# Fitting a minibinder to a CBS domain-containing protein

The binder covers two helices and their neighbouring loops on a CBS domain-containing protein from a Gemmatimonadota bacterium. This surface is a hydrophobic patch bordered by arginines and aspartates.

Target sequence: MRARDIMTRNPECCRRDDTAREAARVMRDHDCGVVPIVDDGGRVVGIVTDRDLAIRGIAAGKDVNTRLNDLMTPVAVTCGQDDDLRDVEQKMAELQVRRIPIVDAGGRCLGIISQADIARAAVTDKTVTDEEVALVLEQISQPSNRSRPRETGTGFTETGVSPQF

Starting binder, 79 residues: SPSRRLLKRYSSPNGVLAVYLNEEGRLQLYIAPADFADVDDEEFLERNSDNAIDFPADEEYDDEDIDLIMMILERVLNR

A model of the two together, with the target as the first chain:
């Protein structure tokens, strides 16, 4: 099973110079909690989540005109659409992230995989091992710890940072 | 007494969100325990006066802006 088989395809994206208002509109209009941030060439440079908007934006007293460059989590690591899902899952676990962008050879955004996407695939595909299911469930079920990168909820335990949930 | 005008309020078992407009035209956001769900505006503001999150006064916020702010906070409050 490859990343392309389970990824959320063609997510609505924003740019660094777009505002929190634009990202919130995307989240409302597409019923999503994450928006990839892309450069002029469509290359992924970050992500922003509803939690990022809430904590880094609103709770910090920043208004809806705040640029996404100031709110996003810069992306250092992505996966390719042809990557084996097991490798994607392992990379997410190692990086302690709940979401990872899926890109083409040029770094352009093709999709996003969440821990929930992996968990859903594990239930429906016998090739996913019990070990992989346990890892995903462990990541999803961690308390939402509050101070880490906004791939929130599960990625915090080794660094003392809270998971995102 | 001069009053803040309530623009939006959201109450749930997890807490209360309230957005006011003060006399200076500044948005003020409050996040309070669920115990405040049935408290009127005067008591709410008196008991929560030090906990406002102030937004810049040099911006105007339309109804969509307030609704987007509330939506984002409600999602996080209920997660």
């Amino acid at each position: 099973m490859r990343a392309r088989d389970i990824m959320t395809r063609n997510p609505e994206c924003c740019r660094r110079d777009d505002t929190a208002r634009e990202a919130a509109r995307v989240m409302r209009d597409h019923d999503c909690g994450v928006v990839p941030i892309v450069d002029d060439g469509g290359r992924v440079v970050g992500i922003v989540t509803d939690r990022d908007l809430a904590i880094r934006g609103i709770a910090a007293g920043k208004d809806v005109n705040t640029r996404l460059n100031d709110l996003m989590t810069p992306v250092a690591v992505t996966c390719g659409q042809d990557d084996d899902l097991r490798d994607v899952e392992q990379k997410m676990a190692e990086l302690q992230v709940r979401r990872i962008p899926i890109v083409d050879a040029g770094g352009r955004c093709l999709g996003i995989i969440s821990q929930a996407d992996i968990a859903r695939a594990a239930v429906t595909d016998k090739t996913v091992t019990d070990e992989e299911v346990a890892l995903v469930l462990e990541q999803i079920s961690q308390p939402s710890n509050r101070s880490r990168p906004r791939e929130t909820g599960t990625g915090f335990t080794e660094t003392g940072v809270s998971p995102q949930f | 007494s001069p009053s803040r005008r309530l623009l939006k309020r959201y109450s749930s078992p997890n807490g209360v969100l309230a957005v006011y407009l003060n006399e200076e035209g500044r948005l003020q956001l409050y996040i309070a325990p669920a115990d405040f769900a049935d408290v009127d505006d005067e008591e709410f503001l008196e008991r929560n006066s030090d906990n406002a999150i102030d937004f810049p006064a040099d911006e105007e916020y339309d109804d969509e802006d307030i609704d987007l702010i509330m939506m984002i906070l409600e999602r996080v409050l209920n997660r």

The binder's second helix lays L68, I69, I72, L73 and V76 across the patch, which includes target A24, L53, A54, I58 and V64. Binder E64, D65, R75 and R79 form salt bridges around it, while the fourth strand and the following loop reach target A59, G61 and D63. All structures and outcomes here are computed rather than measured, with each effect judged from a predicted interface.

The starting design is the first running best, and replacements always refer to the binder.

## Step 1: D54K/D65F

If D54K/D65F is tested, it is expected to come out far behind the running best. Binder D65 pairs with target R21 and touches target V64, whereas binder D54 only grazes target G61. The variant cannot be placed reliably on the target. Losing the salt bridge is a plausible cause, but this step cannot separate the two replacements.

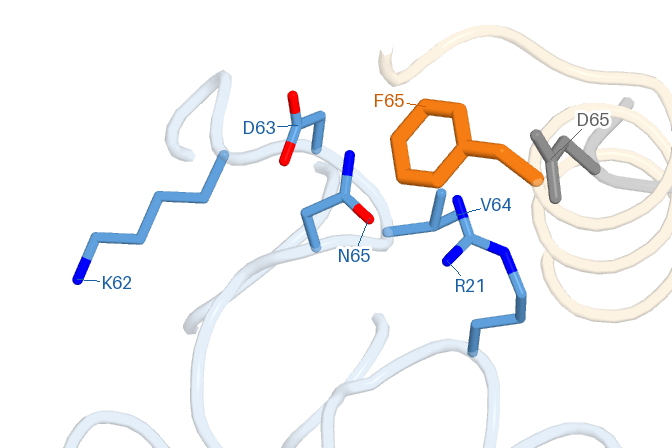
D65F overlaid on the earlier pose, with the old side chain gray, the new one orange, and target residues including R21 and V64 blue. Dashes in these pictures mark polar contacts in a single prediction; the text goes by what most predictions agree on, which may be fewer bonds.

## Step 2: E59T/L68T

The E59T/L68T variant shows greatly reduced predicted binding. Binder T59 exchanges a like-charge approach to target D63 for a hydrogen bond. Binder L68 rests against target A24, R25 and R28, while T68 keeps only the A24 packing and hydrogen-bonds to R28. The binder shifts, and its I69 and I72 lose contact with target V64 and I58, respectively. Lost hydrophobic packing probably outweighs the new polar contacts.

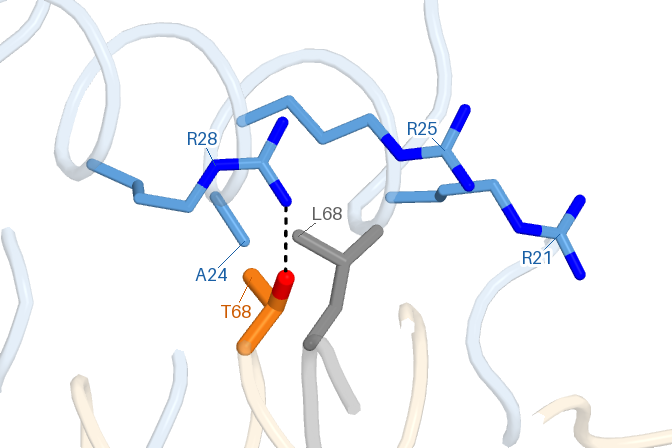
L68T with target R21, A24, R25 and R28.

## Step 3: D54K

With D54K applied alone, modelled binding is reduced. Lysine, like aspartate, merely brushes target G61, so the contacts do not explain the loss. The drop is smaller than in step 1, suggesting that D65F adds harm of its own there.

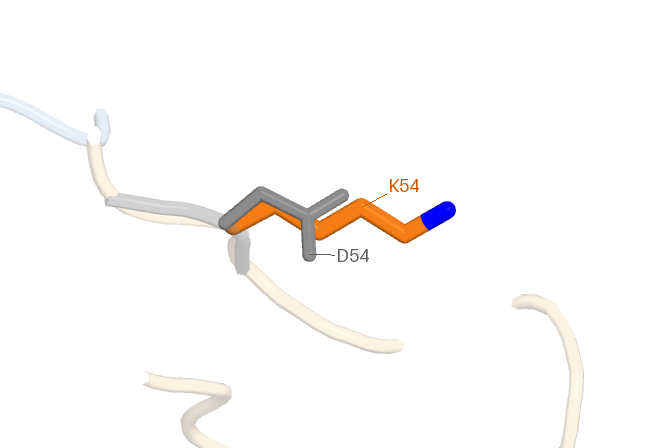
D54K, with no target residue near enough to draw.

## Step 4: P56K/R75M

Once P56K/R75M is in the sequence, affinity is predicted to be much lower. Binder R75 forms a salt bridge with target D31 and hydrogen-bonds to the backbone of target M27 and C32. Methionine has neither the charge nor the donor groups, and settles against target D50 instead. Binder P56 has little contact to lose and K56 finds no stable partner, so R75M is the likelier cause.

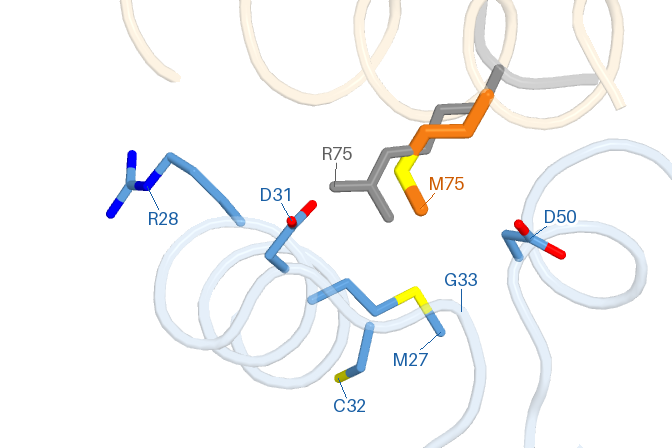
R75M with target M27, D31, C32 and D50.

## Step 5: I53M/L68N

I53M/L68N sharply weakens predicted binding. Binder I53 ordinarily touches target A59, and binder L68 covers target A24, R25 and R28, but the variant has no dependable docked position. As in step 2, a polar residue replaces L68. That hints at a need for a nonpolar side chain there, although neither step changes it alone.

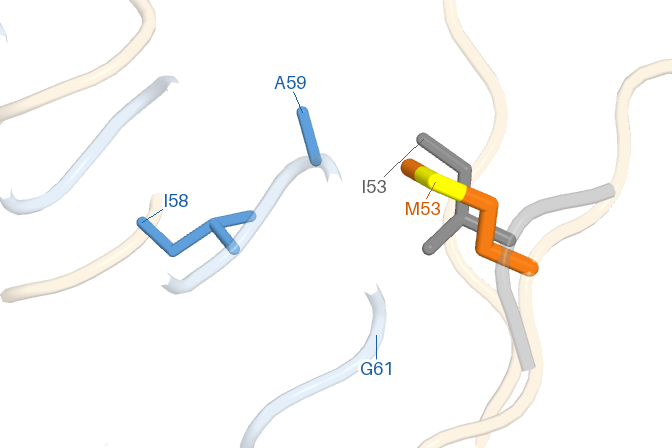
I53M overlaid on the earlier pose, with target I58, A59 and G61.

## Step 6: F55I/L73R

F55I/L73R is predicted to weaken binding to the target severely. Binder F55 spans target I58, G61 and D63, and binder L73 lies against target A54 and I58. The variant's placement is too uncertain to assign contacts. Isoleucine lacks the ring's broad face, and arginine brings a charge to a nonpolar patch, so either replacement could be responsible.

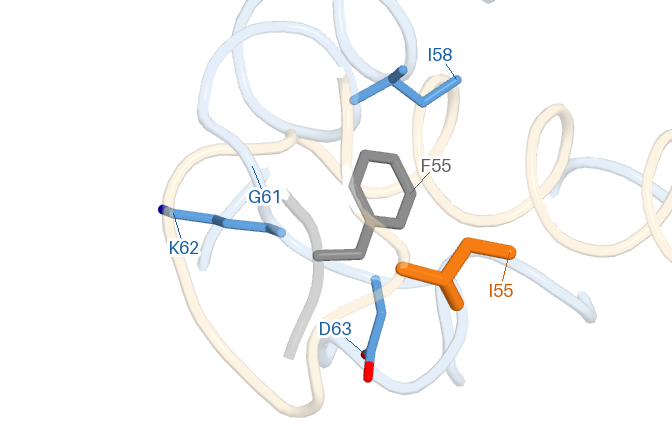
F55I overlaid on the earlier pose, with target I58, G61, K62 and D63.

## Step 7: V76R

If V76R is tested, it is expected to fall far behind the running best. Binder V76 fits against target R51 and A54, and with arginine there no convincing complex emerges. A long, positive side chain probably crowds this site and repels target R51.

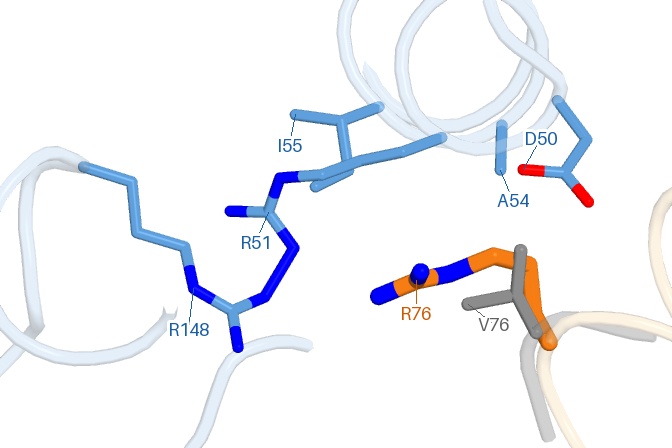
V76R with target D50, R51, A54 and I55.

## Step 8: E64L/R75K

The E64L/R75K variant shows much poorer computed binding, and its position on the target is unresolved. Leucine cannot reproduce the salt bridges from binder E64 to target R25 and R28. Lysine keeps the charge of binder R75 but lacks the branched guanidinium group that can engage target M27, D31 and C32 together. Both losses may contribute.

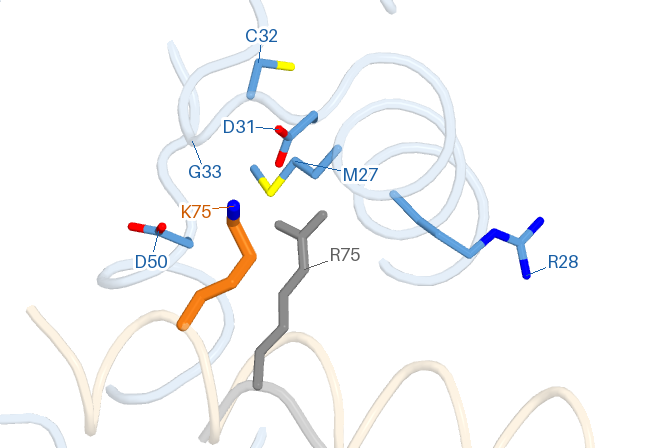
R75K with target M27, D31 and C32.

## Step 9: E59V/R79Q

With E59V/R79Q applied, predicted binding is enhanced, and this variant becomes the running best. Binder E59 holds a negative charge near target D63, whereas V59 simply packs against that residue. Binder Q79 trades arginine's salt bridge with target D50 for a hydrogen bond and also touches target R51.

Elsewhere, binder Y61 gains target V64 and binder V76 gains target D50, while binder R75 loses its bond to target M27. Relief of repulsion, near target D63 and perhaps R51, is a reasonable explanation, but the credit belongs to the pair.

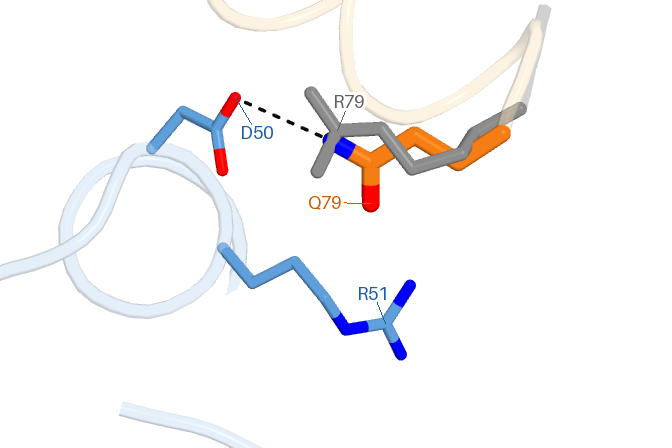
R79Q with target D50 and R51.

## Step 10: P56N

Once P56N is added to E59V/R79Q, predicted affinity is essentially unchanged. Binder P56 now touches target D63, and asparagine keeps that contact while adding a hydrogen bond. The binder shifts, its L73 gaining target A54 and its Y61 losing target D63. These changes may cancel, and the running best keeps proline.

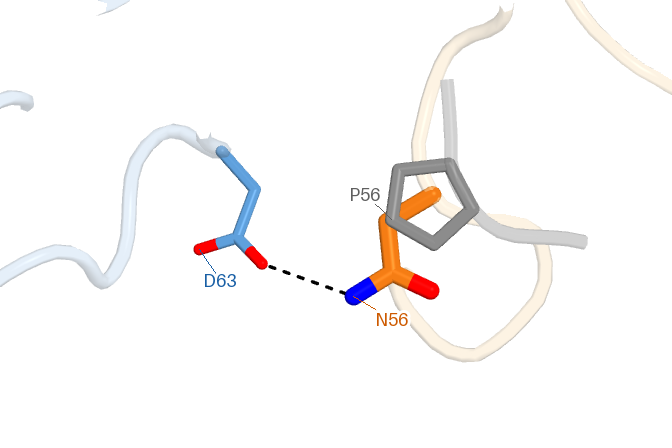
P56N with target D63, the old binder overlaid on the new pose.

## Step 11: Y61A

Y61A weakens modelled binding. Binder Y61 lies against target D63 and V64, while alanine makes no lasting contact. Binder V59 also loses its hold on target D63, suggesting that the ring both covers the target and supports its own loop.

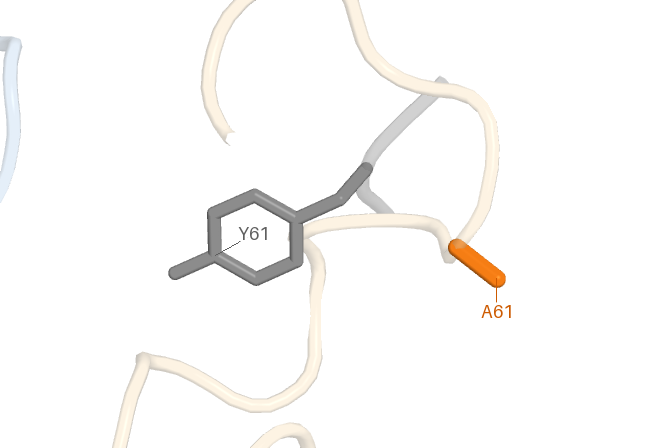
Y61A with the old binder overlaid on the new pose and no target residue near enough to draw.

## Step 12: V59D/Q79Y

V59D/Q79Y greatly weakens predicted binding to the target. Binder D59 still touches target D63 but puts a negative charge beside it again. Binder Y79 hydrogen-bonds to target D50, as glutamine does, but leans on D50 rather than target R51. Renewed repulsion is a likely cost, though the bulky tyrosine may contribute.

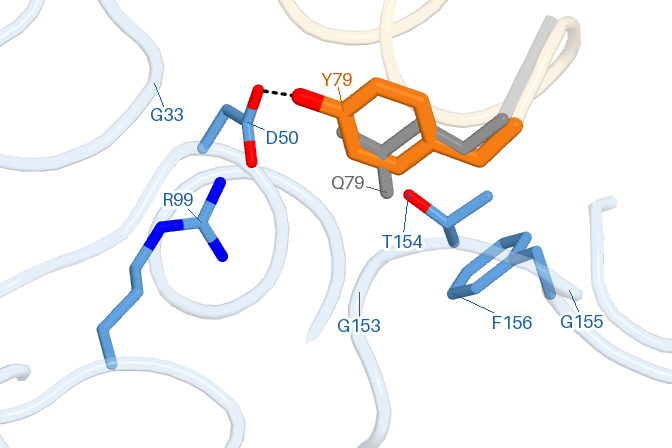
Q79Y with target residues including G33, D50 and R99, the old binder overlaid on the new pose.

## Step 13: I53M

If I53M is tested, it is expected to come out about level with the running best, so it is not carried forward. Methionine retains target A59 and also reaches target I58. Against that, binder D58 approaches the like-charged target D63, and binder Y61 and D65 lose target D63 and V64, respectively. This tolerance points to L68N as the main problem in step 5, although the background sequence differs.

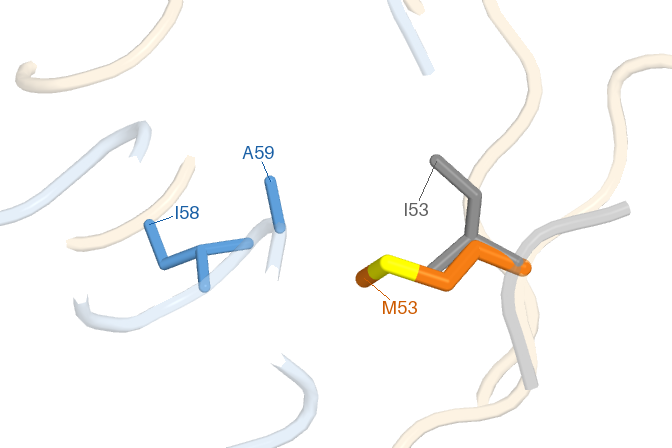
I53M with target I58 and A59, the old binder overlaid on the new pose.

## Step 14: P56N/Q79Y

The P56N/Q79Y variant shows reduced predicted binding. Binder N56 again hydrogen-bonds to target D63, and binder Y79 again packs against target D50 instead of R51. Binder L73 and R75 gain contacts, but binder Y61 loses target D63 and binder V76 loses target D50. Since P56N alone is neutral, tyrosine is the probable liability. The larger drop in step 12 then suggests an additional cost from V59D.

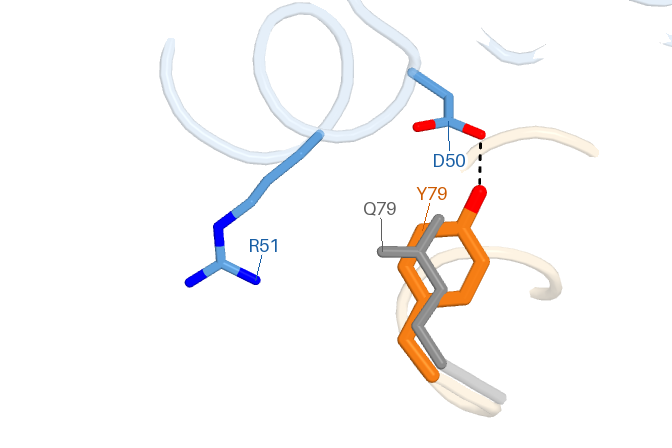
Q79Y with target D50 and R51.

## Step 15: L29V

With L29V applied, computed binding is enhanced, and the replacement joins the running best. Binder position 29 lies on the third strand and only skims target I58, whether leucine or valine. The gains appear elsewhere: binder F55 regains target G61, and binder R75 recovers its hydrogen bond to the backbone of target M27. The smaller, strand-favoring valine may help indirectly by adjusting the binder's own packing.

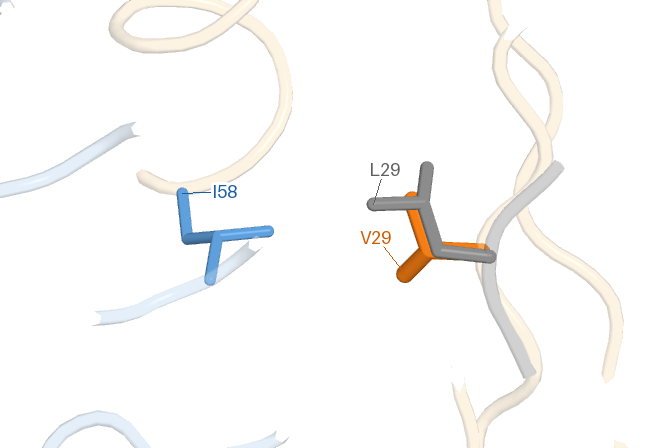
L29V with target I58.

## The resulting design

The best design overall is L29V/E59V/R79Q. It has a confidently modelled interface and is predicted to bind better than the starting design.

Final binder: SPSRRLLKRYSSPNGVLAVYLNEEGRLQVYIAPADFADVDDEEFLERNSDNAIDFPADVEYDDEDIDLIMMILERVLNQ

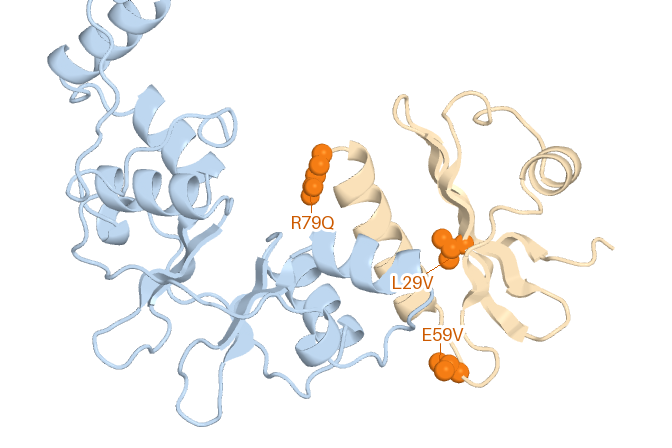
The final complex, with the target pale blue, the binder pale orange, and the side chains of L29V, E59V and R79Q as orange spheres.

## What this target wants from a binder

The predictions favor a helix with a nonpolar face. Binder L68, I69, M71, I72, L73 and V76 cover the patch around target A24, A54 and I58, with binder I53 and F55 alongside. Position 76 appears to need a compact, uncharged side chain, while position 53 accepts isoleucine or methionine. Support for keeping F55, L68 and L73 comes from paired replacements, and support for I69, M71 and I72 from contacts alone.

Around that face, the favored designs keep acidic binder E64 and D65 opposite target R21, R25 and R28, and binder R75 against target D31 and the nearby backbone. Near target D63, they have an aromatic binder Y61 and an uncharged V59, the latter introduced together with a neutral, polar Q79 facing target D50. Positions with little direct contact matter too, with valine preferred to leucine at binder 29 and aspartate to lysine at binder 54.

On the binder, the predictions argue against arginine at 76 and alanine at 61. Less directly, they disfavor polar or charged residues at 68 and 73, tyrosine at 79, removing the salt bridges at 64, 65 and 75, and a negative charge at 59 beside target D63.